# Engineering an antibody Fv against a glutaredoxin domain-containing protein

The target was a glutaredoxin domain-containing protein from Saccharomycetaceae.

Target sequence: MVSQETINRVKEMINEKEIFIASKTYCPYCFSTIKTLFEELKVPKSKALVLQLNEMDDGADIQEALFEINGQKTVPNIYINGKHIGGNSQLQDLKESGELDDLLEPIME

Starting Fv, numbered sequentially along each chain: VH: QVQLQESGPGLVKPSETLSLTCTVSGFSLSLLGQHWVRQAPGKGLEWLGVIEYDGDTDYNTPFTSRLTISVDTSKNQFSLKLSSVTAADTAVYYCARGFLLRFRHWGQGTLVTVSS VL: EIVLTQSPDFQSVTPKEKVTITCRASQSVSKRLHWYQQKPDQSPKLLIKHGSKLMSGIPSRFSGSGSGTDFTLTINSLEAEDAATYYCQQSKSSPATFGQGTKLEIK

Predicted structure:
């Protein structure tokens, strides 16, 4: 089991910036998420904390902490304004409905 | 409360450059796009172009050779220059601000007449 | 570019009647279709975003529906103040494009 200290630290990281993404550098769905947010929708990368878990010594612990926090084992694991979005398919669904624009607009104001 | 105000000459001679400024007030430095839209008398709305927060511009195809949109962040202003104008450029010009291509905030508009 | 065609171009309407305006896109815009109201000598005002989402402060008699290529703006009980020109506008792809407008007048 991941420590409570790690869980608390991950909760802090989730709220550090307007956007939090747990990612892996080889993950195609992570590429899609990053492209959608930062290229297509032009959200500045400075508004996001993007963790490449496969490049971090504690990446596996962070991923396990996220599973404990929100029930999602997979990457990308996405938060916007402290709210758990899910993975890439959930992000793309919000984009299609226009809800993603509504979540992001205050960040751009 | 974001407010947009267009300013500039209301009369421009043919072949000269139309130059307008949009002043933004309220809490002003946003990441939203800064757009120009025009409306010829009695006609519909025509999007001219945008400058994004990162300086990227995107101009509607008919205007790519004549249009410049720029920003002066120190003055909370963005501007439009449209060169080589003709009577067809007579219109009310609006500045607008919005996320992507959705225009939430509009100025009141300024009529520019192109005439000798 | 994506062409938006509105119908009708013009409609003279009695107060309290239901008004329907349609917008057809030349290709799918998904839900990235928005409605603006423009009263004489005023700037456009965003009424509805993303096909159906009513902007804050807009009366509930306004509603929108549709996705893809076919969209509808409805005014369920027209009031005199609703006399204006209505435009649909797509934000799916650059250039942003507007419909030609639908002018509503009060009988």
């Amino acid at each position: 089991m991941v420590s409570q200290e790690t869980i608390n630290r991950v909760k802090e990281m989730i709220n550090e910036k307007e956007i939090f993404i747990a990612s892996k550098t080889y993950c195609p769905y992570c590429f899609s998420t990053i492209k959608t947010l930062f290229e297509e929708l032009k959200v500045p990368k400075s508004k996001a904390l993007v963790l490449q878990l496969n490049e971090m010594d504690d990446g596996a612990d962070i991923q396990e902490a996220l599973f404990e926090i929100n029930g999602q084992k997979t990457v990308p694991n996405i938060y916007i304004n402290g709210k758990h979005i899910g993975g890439n398919s959930q992000l793309q669904d919000l984009k299609e409905s226009g809800e993603l624009d509504d979540l992001l607009e205050p960040i751009m104001e | 409360q974001v407010q947009l105000q267009e300013s500039g000459p209301g009369l421009v001679k043919p072949s000269e450059t139309l130059s307008l400024t949009c002043t933004v007030s309220g809490f002003s430095l946003s990441l939203l796009g800064q757009h120009w839209v025009r409306q010829a008398p009695g006609k519909g709305l025509e999007w001219l172009g945008v400058i994004e927060y990162d300086g990227d511009t995107d101009y509607n195809t008919p205007f790519t050779s004549r249009l410049t949109i720029s920003v002066d962040t120190s003055k909370n202003q963005f501007s439009l220059k449209l060169s080589s104008v003709t009577a067809a450029d007579t219109a009310v010009y609006y500045c607008a601000r919005g996320f992507l291509l959705r225009f939430r905030h509009w100025g009141q508009g300024t009529l520019v007449t192109v005439s000798s | 570019e994506i062409v938006l065609t509105q119908s009708p171009d013009f409609q003279s309407v009695t107060p309290k009647e239901k008004v329907t305006i349609t917008c057809r896109a030349s290709q799918s815009v998904s839900k990235r279709l928005h409605w603006y109201q423009q009263k004489p000598d005023q700037s456009p005002k965003l009424l509805i975003k993303h096909g159906s989402k009513l902007m804050s402060g807009i009366p509930s008699r306004f509603s929108g529906s549709g996705s893809g290529t076919d969209f509808t703006l409805t005014i369920n009980s027209l009031e005199a103040e609703d006399a204006a020109t209505y435009y649909c506008q797509q934000s799916k792809s650059s250039p942003a494009t507007f419909g030609q407008g639908t002018k509503l007048e009060i009988k």

Every structure and effect on binding below is a computed estimate, presumably sensible but never measured.

## The heavy-chain loops

Heavy-chain L31I, in CDR-H1, made the modelled interaction much weaker than in the starting design, which remained the template (the best design so far). Leu31 had rested against target Pro44 and Met108 and shared a backbone hydrogen bond with Met108. Isoleucine kept only the Met108 packing, and heavy-chain Tyr53 lost its own contact with that methionine. Branching next to the backbone probably fitted this site poorly.

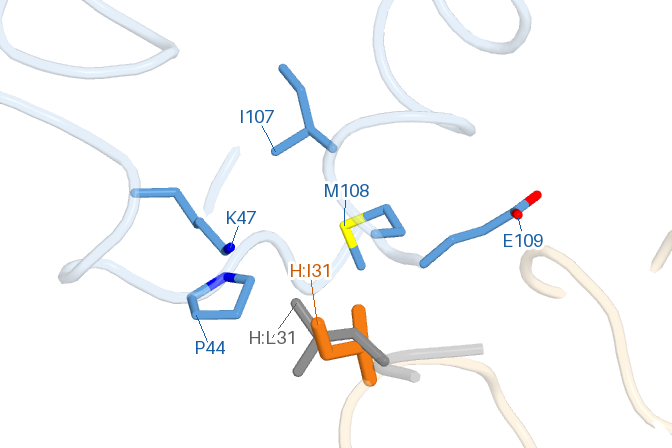
Heavy-chain L31I near target Pro44 and Met108, with the old side chain gray, the new one orange and target residues blue. Throughout, dashed lines are the polar contacts of just the one model drawn; the text goes by what most predictions agree on, which may be fewer bonds.

Heavy-chain E52Y, in CDR-H2, improved predicted binding and entered the template. Both side chains lay against target Lys42, but in the mutant, heavy-chain Phe99 also reached target Leu41 and heavy-chain Leu100 reached Lys42. Since heavy-chain Asp54 and Asp56 already paired with the lysine's charge, a ring along its aliphatic stem may have been more useful than a third carboxylate.

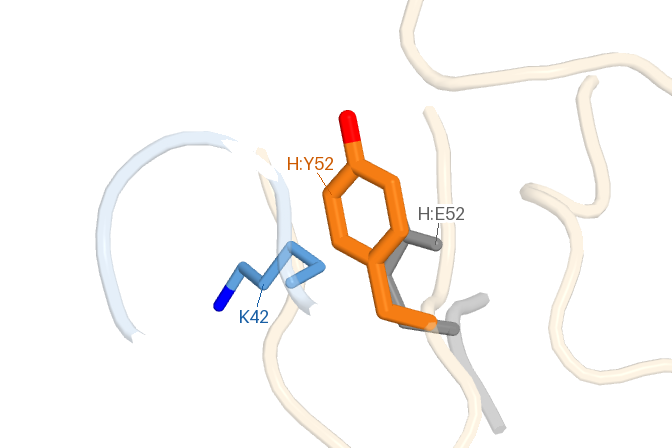
Heavy-chain E52Y beside target Lys42.

With heavy-chain F99N, in CDR-H3, there was a large predicted loss. Phe99 had spanned target Leu41, Asp101, Leu104, Glu105 and Met108. The mutant could not be placed reliably, so its contacts were unknown, but a small polar amide presumably could not replace a ring covering this partly hydrophobic surface.

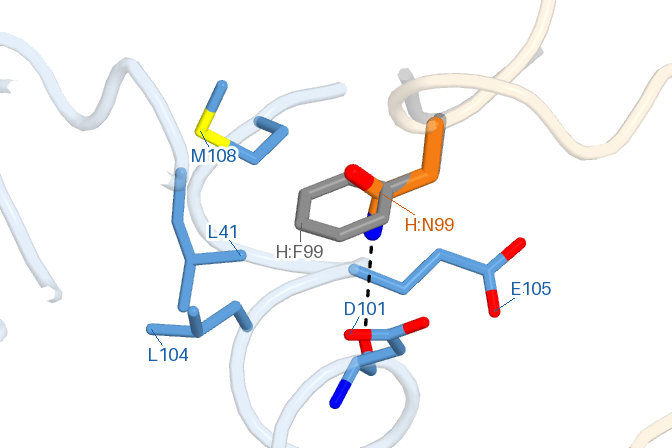
Heavy-chain F99N among target Leu41, Asp101, Leu104, Glu105 and Met108.

## Light-chain CDR-L1 and CDR-L3

Light-chain R32K left predicted binding essentially unchanged. Lysine reproduced both the arginine's salt bridge to target Asp101 and its hydrogen bond to the backbone of target Lys95. Either long cation seemed to serve, and the template kept arginine.

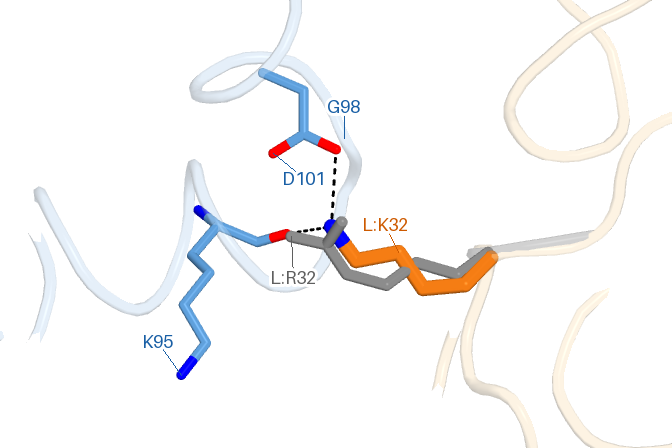
Light-chain R32K with target Lys95, Gly98 and Asp101.

Light-chain K92Y was about level with the template by the score and was not retained. Lys92 had only grazed target Glu96, and tyrosine formed no lasting contact, suggesting that this CDR-L3 position contributed little.

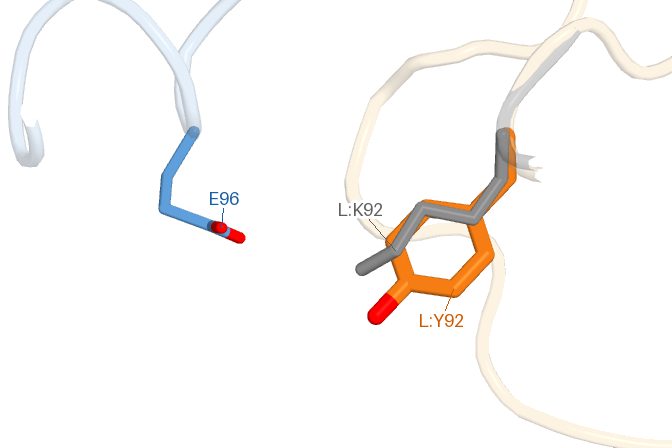
Light-chain K92Y near target Glu96.

## CDR-L2 and CDR-H3

The double mutant heavy-chain L100W + light-chain H50K was far inferior by the score. Leu100 had packed against target Leu41 and Lys42, whereas the bulkier tryptophan merely brushed Glu40 and Leu41. Lys50 preserved the histidine's contact with target Gly98 and added packing and a salt bridge with Asp102. Lost leucine packing was a plausible cause, but neither mutation was tested alone, and both were discarded.

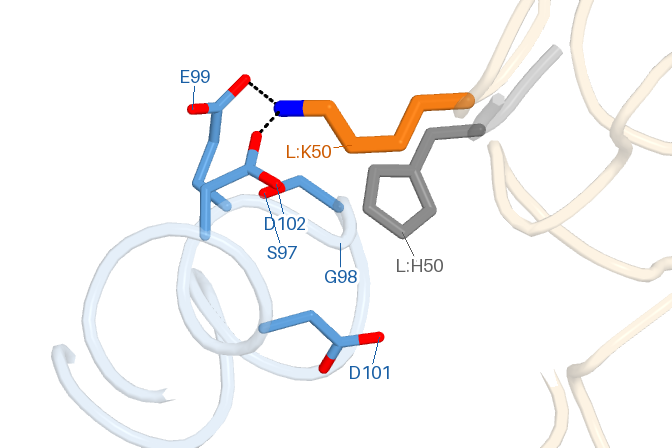
Light-chain H50K facing target Gly98, Asp101 and Asp102.

Light-chain H50T strengthened the modelled interaction and was carried forward. Threonine gave up the contact with target Gly98 and hydrogen-bonded to target Asp102. That aspartate also gained a salt bridge from heavy-chain Arg102 and packing from light-chain Lys49, while light-chain Arg32 settled against Gly98. The smaller side chain may have let its neighbors close in, outweighing the loss of contact between heavy-chain Phe99 and target Leu41.

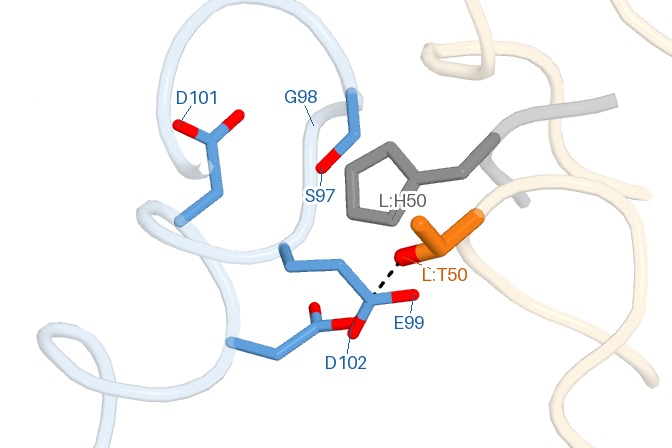
Light-chain H50T facing target Gly98, Asp101 and Asp102.

## Around the target's C-terminal end

Predicted binding was sharply reduced by heavy-chain L32I. Leu32 had lain against target Met108 and Glu109, which isoleucine scarcely reached. Heavy-chain Leu31 also lost its backbone hydrogen bond to Met108, and heavy-chain Leu100 parted from target Lys42. As at position 31, moving the branch toward the backbone appeared to disturb how CDR-H1 sat, and leucine stayed.

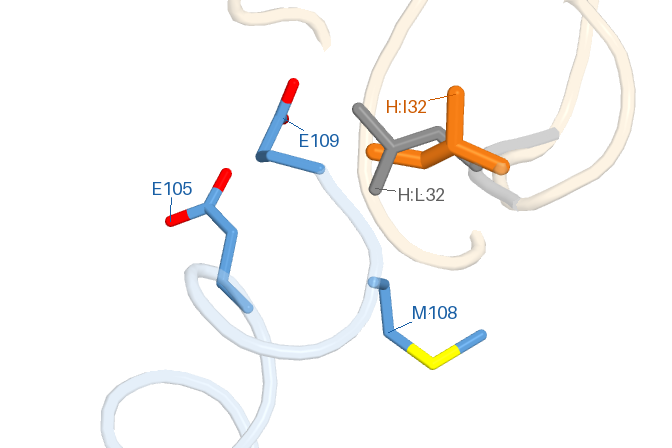
Heavy-chain L32I beside target Met108 and Glu109.

Heavy-chain G33A + R104K brought a predicted gain, and both mutations joined the template. Neither glycine nor alanine at position 33 made a persistent target contact. Arg104 had only skimmed target Glu105, whereas lysine formed a salt bridge with Glu109. The new ion pair may have helped, but alanine could also have steadied its loop, so the credit could not be assigned.

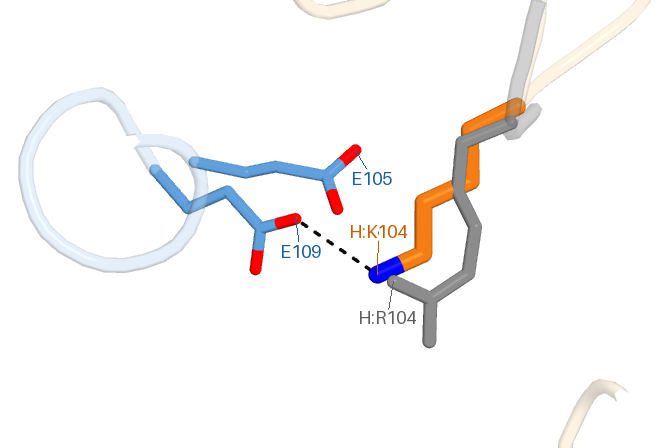
Heavy-chain R104K with target Glu105 and Glu109.

## CDR-L2, CDR-H1 and CDR-L3

The reversion light-chain T50H weakened the modelled interaction. Histidine returned to target Gly98, and light-chain Arg32 lost its contact there. Target Asp102 lost its interactions with light-chain position 50, its packing with light-chain Lys49 and its salt bridge with heavy-chain Arg102. This mirrored the earlier change and supported the idea that threonine, which was kept, accommodated a network involving both chains.

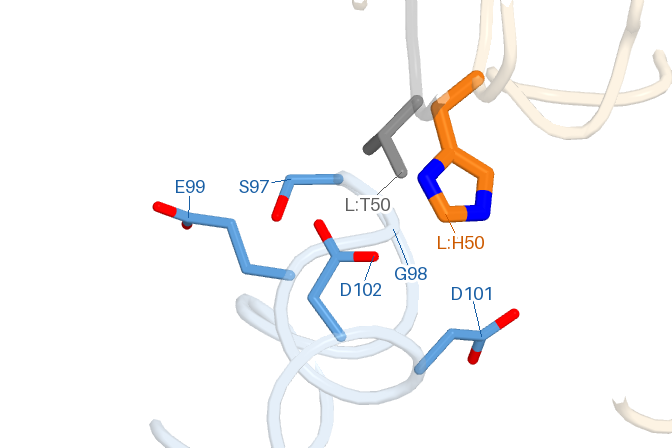
Light-chain T50H near target Gly98 and Asp102.

Heavy-chain L31D + light-chain S93R gave neither a clear predicted gain nor a loss, so the template stood. Asp31 retained the leucine's packing with target Pro44 and Met108, added a salt bridge to Lys47, and made a backbone hydrogen bond to Met108 that the template now lacked. Heavy-chain Tyr53 gained contact with target Val43 but lost Met108 and its hydrogen bond to the Lys42 backbone, perhaps cancelling any benefit. Light-chain position 93 had no stable target contact with either side chain.

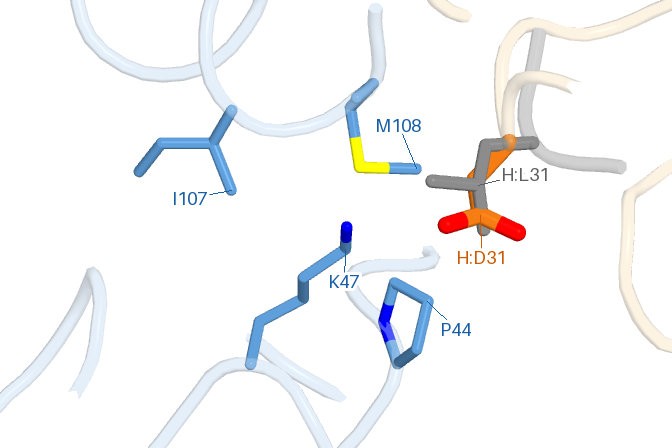
Heavy-chain L31D among target Pro44, Lys47 and Met108.

After light-chain K92R, predicted binding was again about the same, and lysine remained. Neither residue engaged the target consistently, in keeping with the neutral result for tyrosine here.

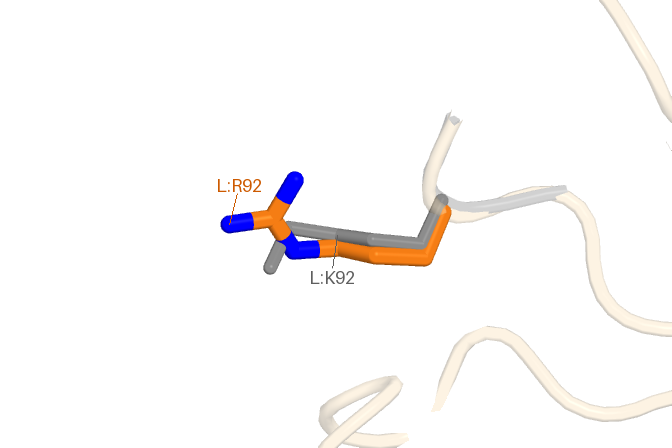
Light-chain K92R, with no target residue close enough to be drawn.

## The acidic helix and the loops along it

Heavy-chain R102S was inferior to the template by the score. The arginine had formed salt bridges with target Asp102 and Glu105, while the short, neutral serine held no contact. The effect extended to the light chain, where Thr50 lost its hydrogen bond to target Asp102, Lys49 its packing on that residue, and Arg32 its packing on target Gly98.

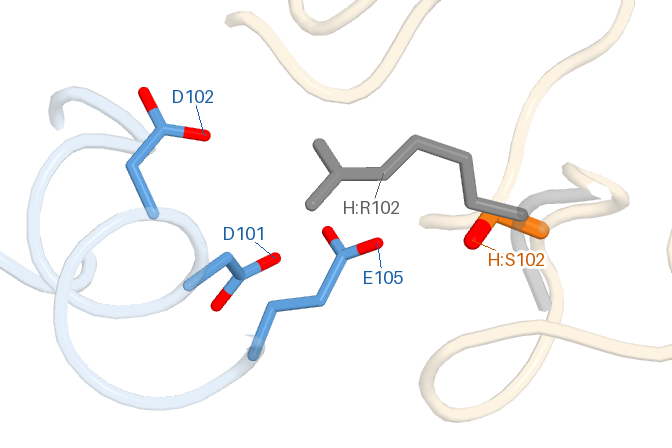
Heavy-chain R102S opposite target Asp101, Asp102 and Glu105.

Heavy-chain R102L also reduced predicted binding. Leucine lost both salt bridges and made only glancing contact with target Glu105. Heavy-chain Lys104 picked up that glutamate, but packing was lost between heavy-chain Leu100 and target Lys42, and between light-chain Lys49 and target Asp102. Since neither a small polar nor a hydrophobic residue sufficed, charge and reach probably mattered, and Arg102 was retained.

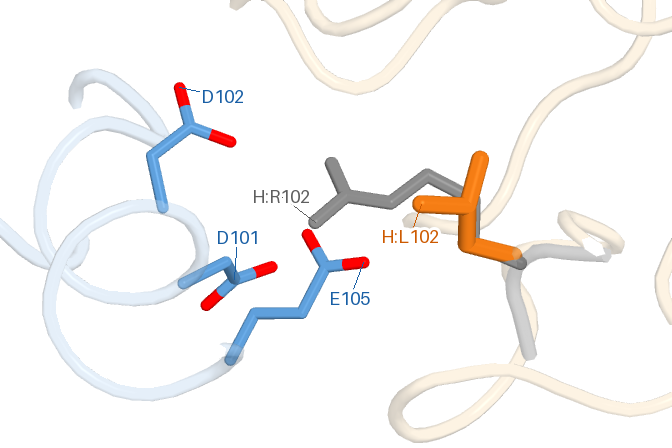
Heavy-chain R102L opposite target Asp101, Asp102 and Glu105.

Heavy-chain L31S + light-chain T50Y produced a large predicted loss. Ser31 touched target Met108 and hydrogen-bonded to its backbone but no longer reached Pro44. Tyr50 shifted the threonine's hydrogen bond and packing from target Asp102 to Asp101. Heavy-chain Arg102 lost its bridge to target Asp102, and heavy-chain Tyr53 lost its hydrogen bond to target Lys42 and its contact with Met108. Either mutation, or both, could have been responsible.

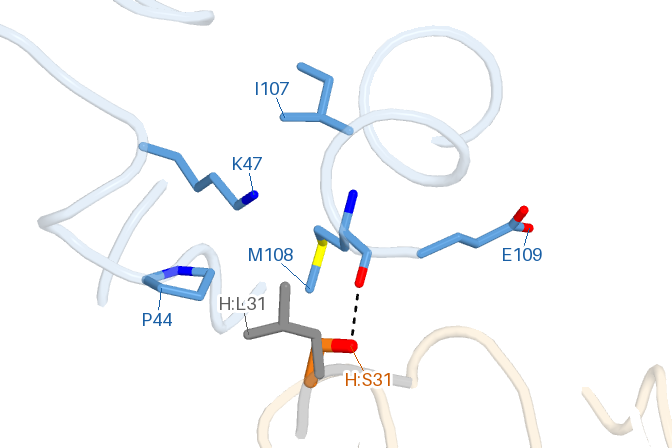
Heavy-chain L31S near target Pro44 and Met108.

## The complete interface

The best design carried heavy-chain G33A + E52Y + R104K and light-chain H50T. It was far superior to the start by the score, and its interface was predicted with confidence.

Final Fv: VH: QVQLQESGPGLVKPSETLSLTCTVSGFSLSLLAQHWVRQAPGKGLEWLGVIYYDGDTDYNTPFTSRLTISVDTSKNQFSLKLSSVTAADTAVYYCARGFLLRFKHWGQGTLVTVSS VL: EIVLTQSPDFQSVTPKEKVTITCRASQSVSKRLHWYQQKPDQSPKLLIKTGSKLMSGIPSRFSGSGSGTDFTLTINSLEAEDAATYYCQQSKSSPATFGQGTKLEIK

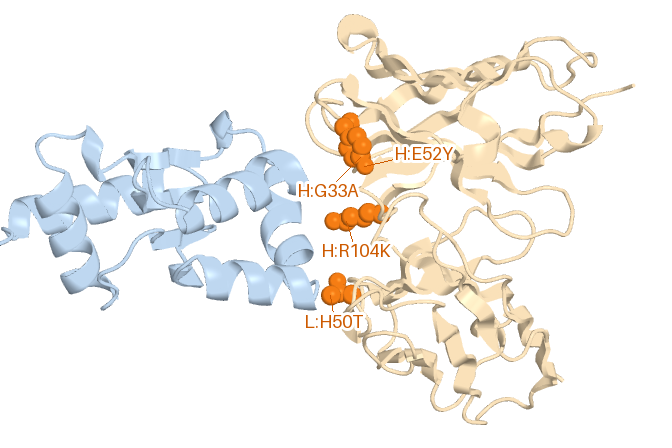
The final complex, with the target pale blue, the binder pale orange and side chains that differ from the start as orange spheres.

The predictions favored a binder that covered target Leu41, Pro44, Leu104 and Met108 with well-fitted side chains, supplied here by heavy-chain Leu31, Leu32, Tyr53, Phe99 and Leu100. Position 31 also tolerated aspartate in a double mutant that preserved the Pro44 contact. Target Lys42 was best met by heavy-chain Tyr52 alongside the acidic Asp54 and Asp56.

The target's acidic stretch from Glu99 to Glu109 called for long cations: heavy-chain Arg102 and Lys104, and light-chain Arg32 (or lysine), Lys49 and Lys53. Among them, the small hydrogen-bonding threonine was preferred at light-chain position 50, while the CDR-L3 mutations offered no evident benefit.

The predictions argued against isoleucine at heavy-chain position 31 or 32, a small polar replacement for heavy-chain Phe99, and removing the charge of heavy-chain Arg102. Heavy-chain Trp100 and Ser31 and light-chain Lys50 and Tyr50 were also suspect, although each was tested only as part of a pair.